A minibinder against Bacillaceae MurF, followed one edit at a time

The target is UDP-N-acetylmuramoyl-tripeptide--D-alanyl-D-alanine ligase from Bacillaceae, usually called MurF, an enzyme that helps build the precursor of the bacterial cell wall. The chain used here may be only one domain of it.

Target sequence: MDENHQKRSIIAITGSAGKTTTKELIASILSRRLKILKSKRNLNLPKYTENYAKSILPAHQALVLEYGMLKAGDIRKHCSIIQPNISIITTIGNAHIGNFNSSIVELARAKSEIIEGMDPLGRLYINADDTNSKLLVTDSFKGKIATVGIKEKADYQARNVTYSNVGMNFQVKMDGSIHNFSVPLYGLHNIYNALFSIAVTHQLGFTPKEMQQGFNFSNQILRNSRRLFVYRIANNVQIIDDTWSANPQATKAALDVLENLGKNNNIAVLGNMLELGGYTADGHKEVGEYLTKKKVHTLFTYGDYAKNIADAAIQSGFPKEKVFHFIEINSLNMALIRTLTPGTTVLIKGSHSLKMNRTVRYLRSFYK

The binder is a 65-residue helical minibinder.

Starting design: MTFAELLVEQMRKFVPEDEEARKEFRKRFPGSKVPTDNDLLKFFEFLQDHDELMERFLEFAEANR

Predicted structure:
Amino acid sequence: MDENHQKRSIIAITGSAGKTTTKELIASILSRRLKILKSKRNLNLPKYTENYAKSILPAHQALVLEYGMLKAGDIRKHCSIIQPNISIITTIGNAHIGNFNSSIVELARAKSEIIEGMDPLGRLYINADDTNSKLLVTDSFKGKIATVGIKEKADYQARNVTYSNVGMNFQVKMDGSIHNFSVPLYGLHNIYNALFSIAVTHQLGFTPKEMQQGFNFSNQILRNSRRLFVYRIANNVQIIDDTWSANPQATKAALDVLENLGKNNNIAVLGNMLELGGYTADGHKEVGEYLTKKKVHTLFTYGDYAKNIADAAIQSGFPKEKVFHFIEINSLNMALIRTLTPGTTVLIKGSHSLKMNRTVRYLRSFYK
Amino acid sequence: MTFAELLVEQMRKFVPEDEEARKEFRKRFPGSKVPTDNDLLKFFEFLQDHDELMERFLEFAEANR
Repeated sequence: MDENHQKRSIIAITGSAGKTTTKELIASILSRRLKILKSKRNLNLPKYTENYAKSILPAHQALVLEYGMLKAGDIRKHCSIIQPNISIITTIGNAHIGNFNSSIVELARAKSEIIEGMDPLGRLYINADDTNSKLLVTDSFKGKIATVGIKEKADYQARNVTYSNVGMNFQVKMDGSIHNFSVPLYGLHNIYNALFSIAVTHQLGFTPKEMQQGFNFSNQILRNSRRLFVYRIANNVQIIDDTWSANPQATKAALDVLENLGKNNNIAVLGNMLELGGYTADGHKEVGEYLTKKKVHTLFTYGDYAKNIADAAIQSGFPKEKVFHFIEINSLNMALIRTLTPGTTVLIKGSHSLKMNRTVRYLRSFYK
Repeated sequence: MTFAELLVEQMRKFVPEDEEARKEFRKRFPGSKVPTDNDLLKFFEFLQDHDELMERFLEFAEANR
């Protein structure tokens, strides 16, 4: 089936989260054997796809393209420029839902444009654990659909998931054998990103060894990404740098990482989550409530919206004497500097414009 | 050693060696013959609003840790 594919593999990734990571993982694996063209960074709107189309060379054996959107119709536009024959829809989630009238159905229909626009005999990859992906419009698709998952049965299913010093470990059964994988990324959401990359490249004839080599190589690209990157420094201090962006779903995932990597003193430093529109108050409240169920010992919050995290955590039973709210980042930094002790694991997360990566740099500069 | 103690240790080395840091520290803590730990922490608070001087301090600290 896949060994008879004589034309270029054109892989397009869309979804609410994980597009860039999934693209980089796939590209890292494919580049072990193939000359590829990939989307640069997170440049994922149709105007960039026009530029990528002009950059295609006869030598390119595969394309790995990130198809983002600002509005309905954008993904259809991408497909009209470069038609994929392999498509991935990572998730249909609430991230940025305020930009779509807070309608998950409209979001799912907009993402379904990739199914409409792809090669009708191509391959589609979806997340079996994503309930909202059941809203995808697949009725007329005549190609093959494959699934990835952790919880639900899937064609590519991760088992025995653990946290390690370098990232996530898991097993996948393929071709009758169980294969161990290690991806240099933390969080369950990155297991799904890895599973998509495994599924696509397995179908293209790559071996588990080649896949693992790609994961190892991707560490060079993803290093210092500010996306759940862990610095381990002297005195058993761990800094979880998750300062690239924030939304409620991603913050809950980061709190799970803090709980799983944490030791005897776990600090969450959470800033505003922007671009939530009418969901802003509820989204921050959800994080505060979720946090009380995790092994978090001290909560620092930064910004007017993040006050709702602090208030919800207290209202849900978190000790108020362990909650510290700040409007000014300099005051937060000084308070954190004065309280950080050996054995601390600290998560730092907030929207990009808050520049909380400076806090990470301050902490890193003095520990060896 | 706590984070604050490590920061103070690096700041105590940096302030005498950087001409601008020396001038700014002396301006804010006049008459201080031997800087206290608290003075150095307050000076770090000042540096957070002074990007170029802060950058030199962080580069110094990274190089000397």

The site on the target is built mostly from two helical stretches. One carries N330, N333, M334, I337 and R338; the other carries R361, Y362, S365 and F366. Loop residues add to the edges, among them L340, Y367 and K368. So the surface has a greasy, partly aromatic middle (M334, I337, Y362, F366) with arginines and a lysine around it. The starting design covers it with helices 1, 3 and 4. The structures here are computer models, and every effect on binding below is read from a computed interface score, not from an experiment.

Each variant changes the parent sequence, meaning the best design so far. An edit is carried forward only if the variant is predicted to beat that parent.

1. The first variant is L6A, made in the starting design. L6 sits on helix 1 of the binder and packs against the target's F366 and Y367. The edit keeps the position nonpolar but removes most of the side chain. The predicted outcome of L6A is a large loss of binding to the target, so the parent sequence stays as it is. The model finds no placement of this variant that it trusts, which leaves no new contacts to read. Lost bulk beside two aromatic rings is an obvious suspect, but the model can't confirm it.

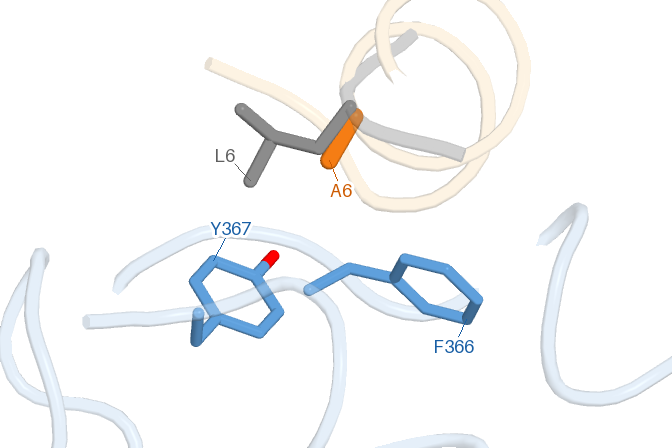
Close-up of L6A, laid onto the earlier design's pose, with the old side chain in gray, the new one in orange and the target's F366 and Y367 in blue. These views use one predicted model apiece and draw its polar contacts as dashes; the text follows the consensus of the predictions, so the two can differ.

2. The next variant is E45D, on helix 3. E45 lies against the target's M334. Aspartate has the same charge on a shorter chain. On this prediction, E45D would make binding much weaker, and the edit is dropped. Again there is no reliable pose, so the new contacts are unknown. The charge hasn't changed, so the shorter reach toward M334 is the likelier culprit, though the size of the drop is more than one lost contact readily explains.

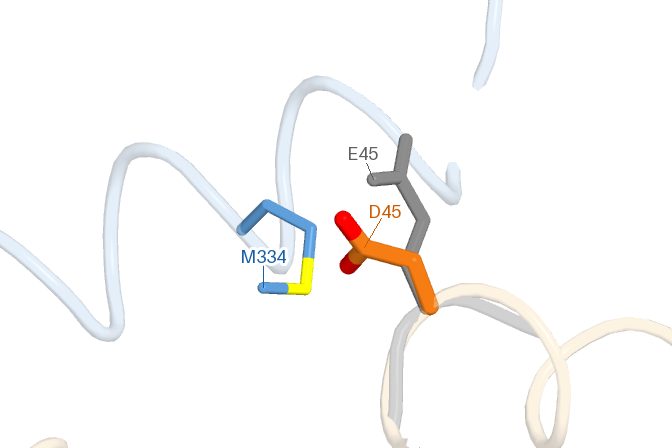
Close-up of E45D, laid onto the earlier design's pose, with the target's M334.

3. This variant is L41I, also on helix 3. L41 sits at the margin of the interface, only grazing the target's M334 and R338. Isoleucine is equally greasy and the same size, but branches closer to the backbone. The L41I variant is predicted to bind far less strongly, and the parent sequence is unchanged. The model doesn't settle on a binding pose. The old contacts were so light that they don't explain the result. All one can infer is that the shape of the side chain may matter here, since size and polarity are nearly constant.

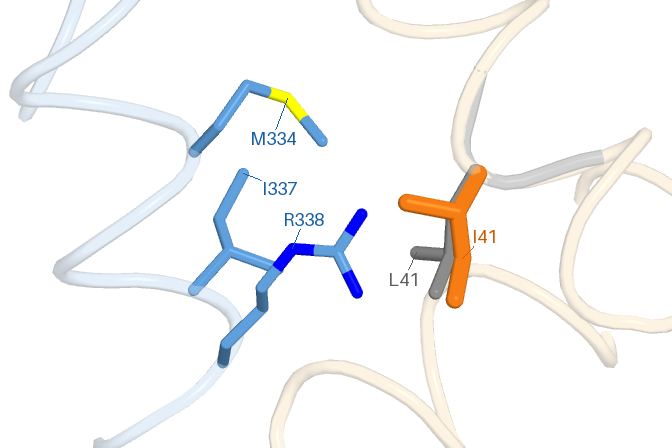
Close-up of L41I, laid onto the earlier design's pose, with the target's M334, I337 and R338.

4. Here the variant is Q48M, in the middle of helix 3. Q48 packs on the target's N330 and Y362 and hydrogen-bonds to N333, while its backbone hydrogen-bonds to R358. Methionine is about as long, but nonpolar. Taken on its own, Q48M appears to favor binding strongly in the model, and it becomes part of the parent sequence. M48 now packs on N330, N333, M334 and Y362, and the backbone bond to R358 remains. The side-chain hydrogen bond to N333 is gone. A plausible reading is that a long nonpolar side chain suits the surface of M334 and Y362 better than an amide does, by enough to outweigh that bond.

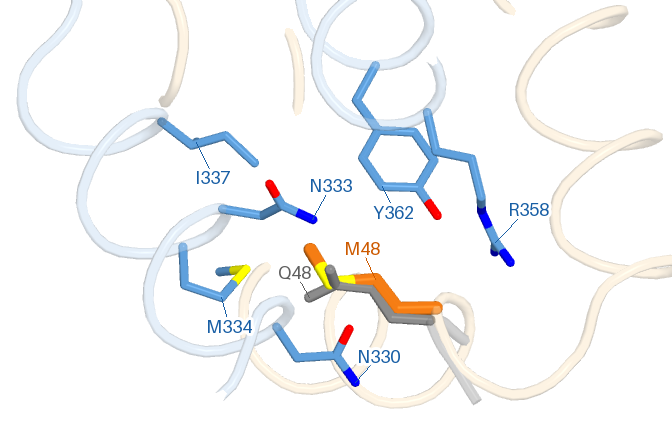
Close-up of Q48M with the target's N330, N333, M334, I337, R358 and Y362.

5. The variant is Q10E, on helix 1. Q10 packs on the target's F366. The edit swaps a neutral amide for a negative charge of almost the same shape. The predicted outcome of Q10E is a loss of binding to the target, and the parent sequence keeps Q10. E10 still packs on F366, so the direct contact looks the same. Elsewhere, the backbone hydrogen bond from M48 to R358 disappears. The likely reason is the charge itself, which is less at home against an aromatic ring than a neutral side chain is.

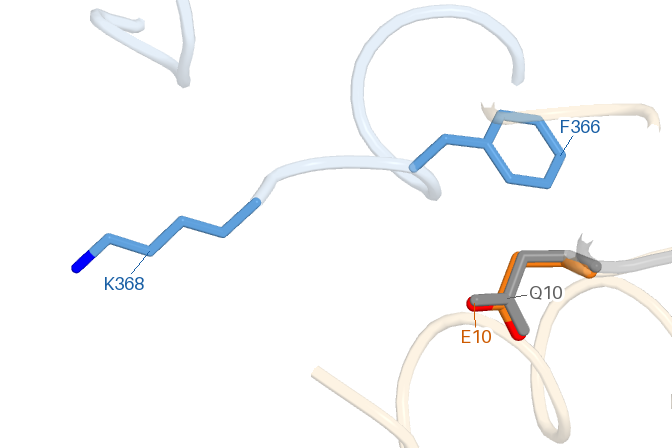
Close-up of Q10E with the target's F366 and K368.

6. The variant is R65E, at the binder's C-terminal end. The side chain of R65 hydrogen-bonds to the backbone of the target's R364 and packs on Y367 and K368. Glutamate reverses the charge and is shorter. On this prediction, R65E would make binding weaker, so R65 stays. E65 keeps only a glancing contact with K368. Glutamate might have been expected to suit a lysine, but the model shows no salt bridge. The loss probably reflects the contacts that the longer arginine was making.

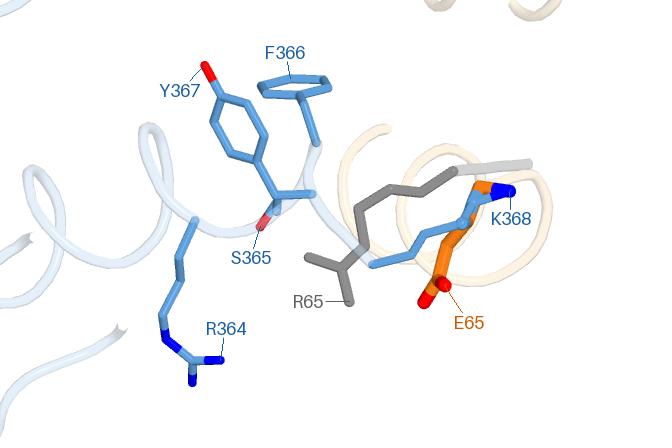
Close-up of R65E with the target's R364, S365, F366, Y367 and K368.

7. The variant is D49Y, on helix 3. D49 makes a hydrogen bond to the target's N330. The edit replaces a small, charged side chain with a large aromatic one. The D49Y variant is predicted to bind about as strongly as its parent, so it isn't carried forward. Y49 packs on N330 and hydrogen-bonds to E328 instead. The M48 backbone bond moves from R358 to N330, and R65 ends up near the like-charged R364. It looks like an even trade, with one polar contact replacing another.

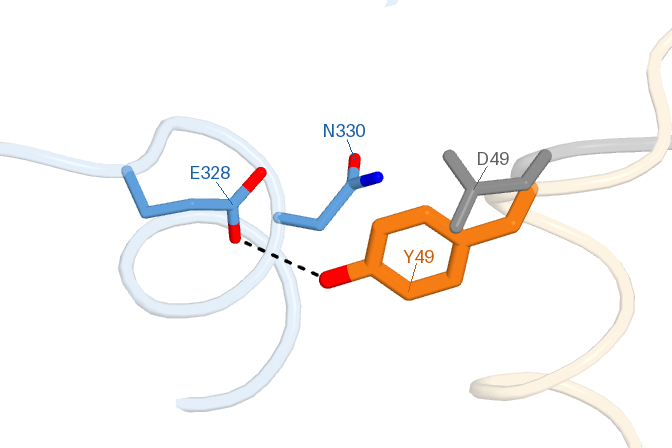
Close-up of D49Y with the target's E328 and N330.

8. This variant has two edits on helix 4, E55Q and E62I. Both glutamates form salt bridges with the target's R361, and E62 also hydrogen-bonds to S365 and packs on it. Taken together, E55Q and E62I appear to disfavor binding in the model, and neither is kept. Q55 still hydrogen-bonds to R361, while I62 only packs on S365. The likely reason is that R361 loses both of its negatively charged partners. The pair was tried as one, so the blame can't be divided between them.

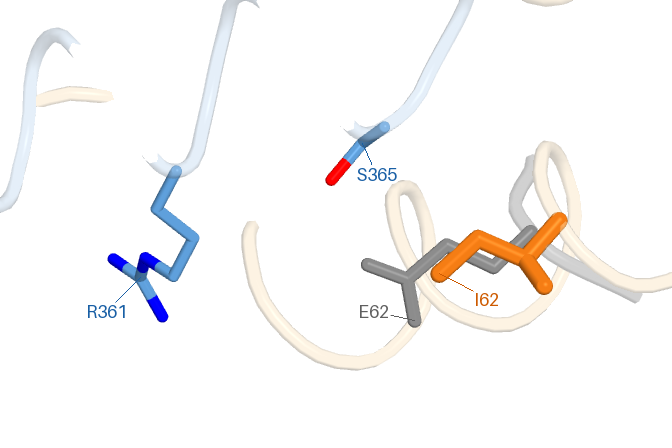
Close-up of E62I with the target's R361 and S365.

9. Another double variant combines F3A on helix 1 with N38E on helix 3. F3 is a heavily engaged residue, packing on the target's I337, L340, Y362, L363, F366 and Y367, with a backbone hydrogen bond to Y367. N38 has no steady contact with the target. The predicted outcome of F3A with N38E is a gain in binding to the target, and both edits join the parent sequence. A3 packs only on I337 and L340, but its backbone now pairs with that of L340, and the neighboring A4 pairs with the backbone of I337 and packs on it. E38 forms a salt bridge with R338. Two other contacts are lost: the M48 backbone bond to R358 and the packing of F57 on F366. The new backbone bonds and the new salt bridge could each contribute, and the model can't say which edit matters more.

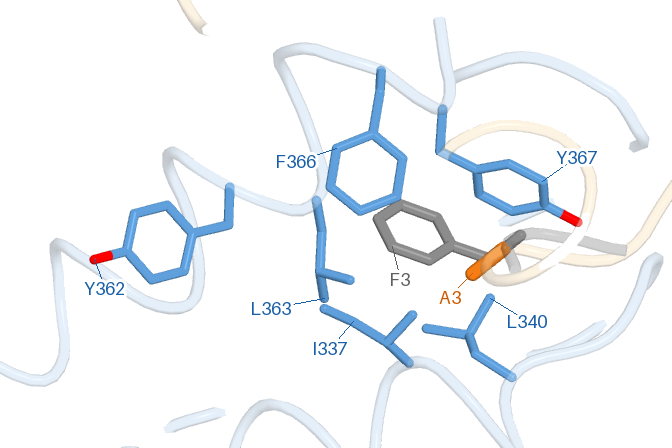
Close-up of F3A with the target's I337, L340, Y362, L363, F366 and Y367.

10. The variant is D51P, at the start of helix 4. In the starting design D51 formed a salt bridge with the target's R358, but in the current parent sequence it has no steady contact with the target. On this prediction, D51P would make binding no different to any real extent, and D51 stays. P51 doesn't touch the target either. With no contact to lose and none gained, a flat result is unsurprising.

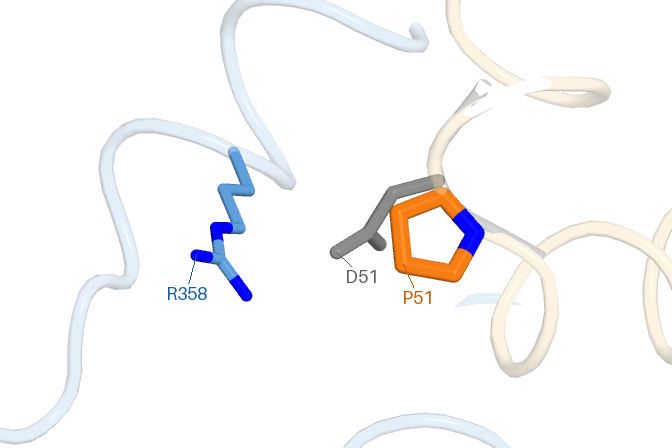
Close-up of D51P with the target's R358.

11. The variant is M48Q, which returns position 48 to its original residue, now in the newer parent sequence. M48 packs on the target's N330, N333, M334 and Y362. The M48Q variant is predicted to bind far less strongly, and M48 stays. There is no trustworthy pose to inspect. The result mirrors Q48M, and the same inference serves: this spot prefers a nonpolar side chain to a polar one of similar length.

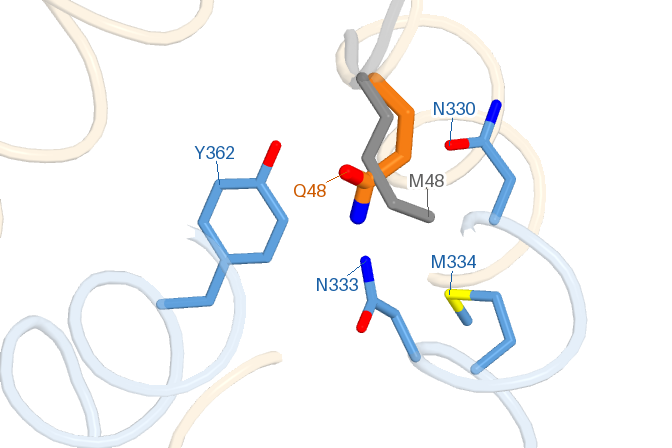
Close-up of M48Q, laid onto the earlier design's pose, with the target's N330, N333, M334 and Y362.

12. The variant is L41G, on helix 3. L41 now packs on the target's M334. Glycine removes the side chain altogether. Taken on its own, L41G appears to disfavor binding heavily in the model, so L41 is retained. G41 has no steady contact with the target, and the whole binder is modelled in a different pose. Losing the nonpolar side chain that met M334 is the simplest explanation, though with the pose changed it may not be the whole account.

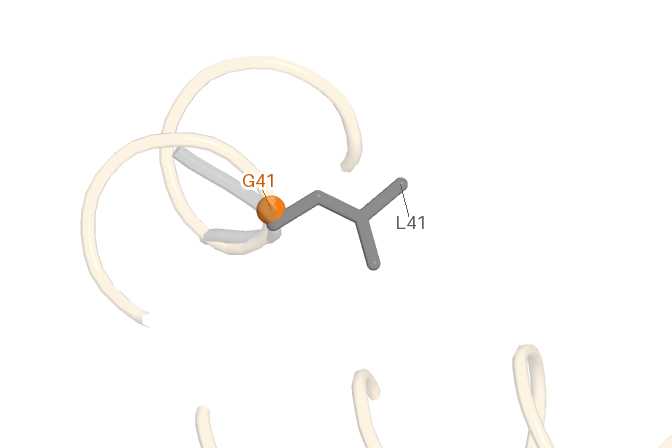
Close-up of L41G, with the old binder laid onto the new pose; no target residue is close enough to be drawn.

13. This variant pairs M54H with E62L, both on helix 4. M54 packs on the target's Y362. E62 forms its salt bridge with R361 and both hydrogen-bonds to and packs on S365. The predicted outcome of M54H with E62L is a large loss of binding to the target, and the parent sequence stands. H54 actually keeps the packing on Y362 and adds a hydrogen bond to it. L62 packs on S365 but has no polar contact. F44 and F57 now reach F366, R65 hydrogen-bonds to the backbone of Y367, and A61 leaves F366. Losing the charge opposite R361 is a reasonable suspect, but the edits came together and the other contacts don't account for so large a drop.

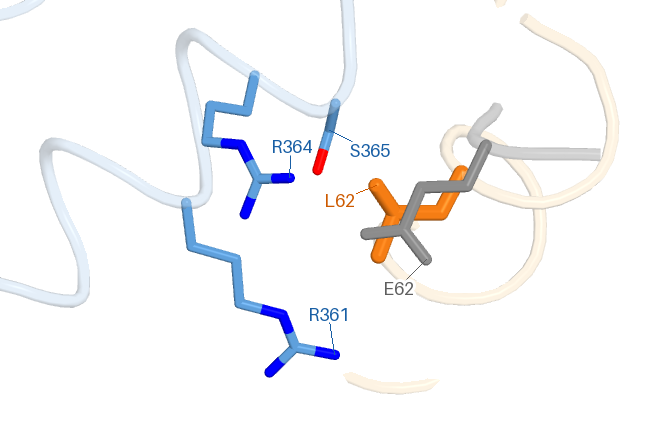
Close-up of E62L with the target's R361, R364 and S365.

14. The variant is M48S, back on helix 3. M48 has the same four neighbors on the target as before: N330, N333, M334 and Y362. Serine is both small and polar. On this prediction, M48S would make binding much weaker, and M48 stays. The model offers no dependable pose. Serine can supply neither the length nor the nonpolar surface of methionine, which probably explains the result.

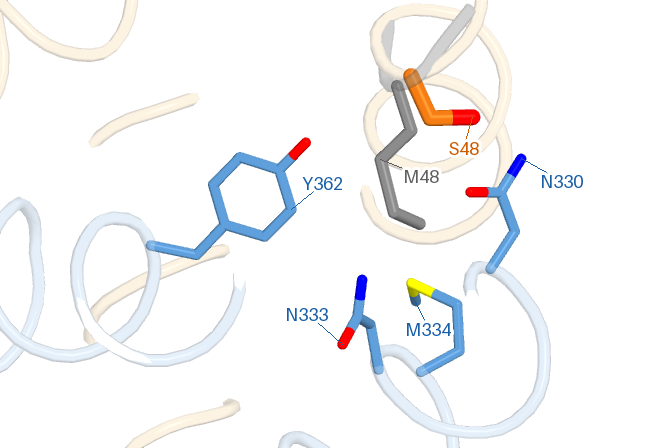
Close-up of M48S, laid onto the earlier design's pose, with the target's N330, N333, M334 and Y362.

15. The variant is L6A again, this time in a parent sequence that already has A3, E38 and M48. L6 still packs on the target's F366 and Y367. The L6A variant is now predicted to bind better than its parent, and the edit is carried forward. A6 packs on the same two residues, and the backbone of A61 gains a hydrogen bond to K368. The same edit looked very poor in the starting design, so its effect seems to depend on the rest of the binder. Perhaps the smaller side chain fits better now that the surroundings have changed, but the contacts don't prove it.

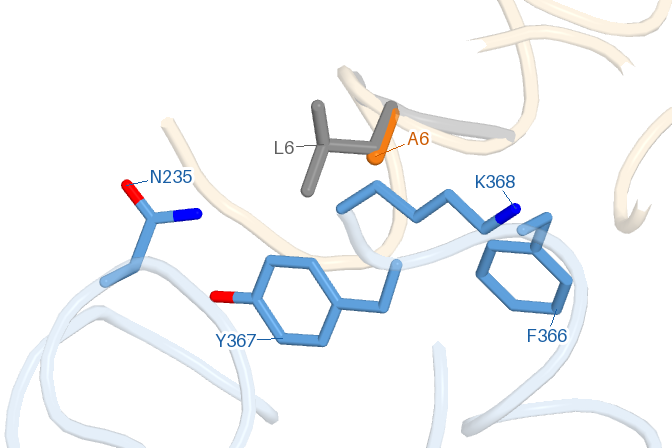
Close-up of L6A with the target's N235, F366, Y367 and K368.

16. The variant is D49V, on helix 3. D49 hydrogen-bonds to the target's N330, and valine can't do that with its side chain. Taken on its own, D49V appears to be close to binding-neutral in the model, and D49 stays. V49 just skims N330. The hydrogen bond probably contributes little, which also fits the flat result for D49Y.

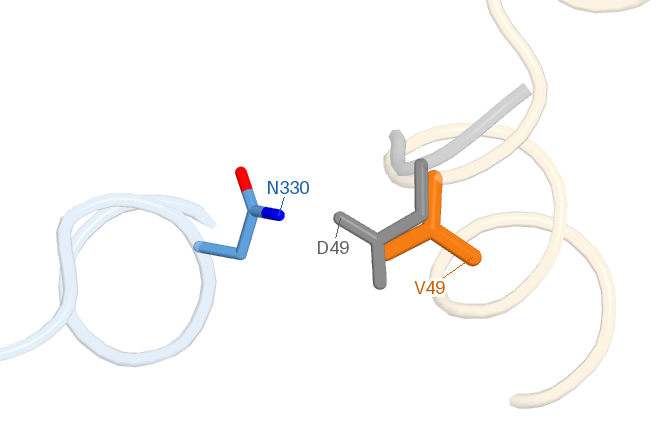
Close-up of D49V with the target's N330.

The best design overall is therefore the variant from paragraph 15. It differs from the starting design by F3A, L6A, N38E and Q48M, and is predicted to bind far better than that design.

Final design: MTAAEALVEQMRKFVPEDEEARKEFRKRFPGSKVPTDEDLLKFFEFLMDHDELMERFLEFAEANR

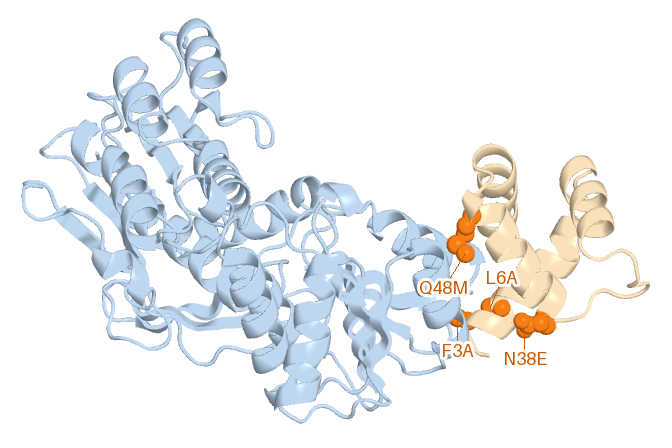
The whole final complex, with the target in pale blue, the binder in pale orange and the side chains that differ from the starting design as orange spheres.

What does this target want from a binder? The predictions favor a nonpolar core on helix 3, facing M334 and Y362. Position 48 is the clearest case: methionine is favored, while glutamine and serine are both strongly disfavored. Position 41 is best left as leucine, since isoleucine and glycine both fare badly, and position 45 favors glutamate over the shorter aspartate, though that was tried only in the starting design.

On helix 1, small residues at positions 3 and 6 suit the final design, where A3 and A4 run close enough to I337 and L340 for backbone hydrogen bonds. Keep two doubts in mind: F3A was only tried with N38E, and L6A helped only in the later parent sequence. Position 10, against F366, favors neutral glutamine over glutamate.

Around the rim, the target's positive charges seem to call for acidic partners. E55 and E62 face R361, and E38 faces R338. Replacing E62 with a greasy residue went badly both times, but always alongside another edit, so that advice is likely rather than settled. Acid isn't the answer everywhere, though: at position 65, near K368, arginine is favored over glutamate.

Positions 49 and 51 look tolerant, so they are reasonable places to make changes for other reasons. The things to avoid, on these predictions, are polar side chains at 48, any trimming or reshaping at 41, and the assumption that an edit judged in one parent sequence will behave the same way in another.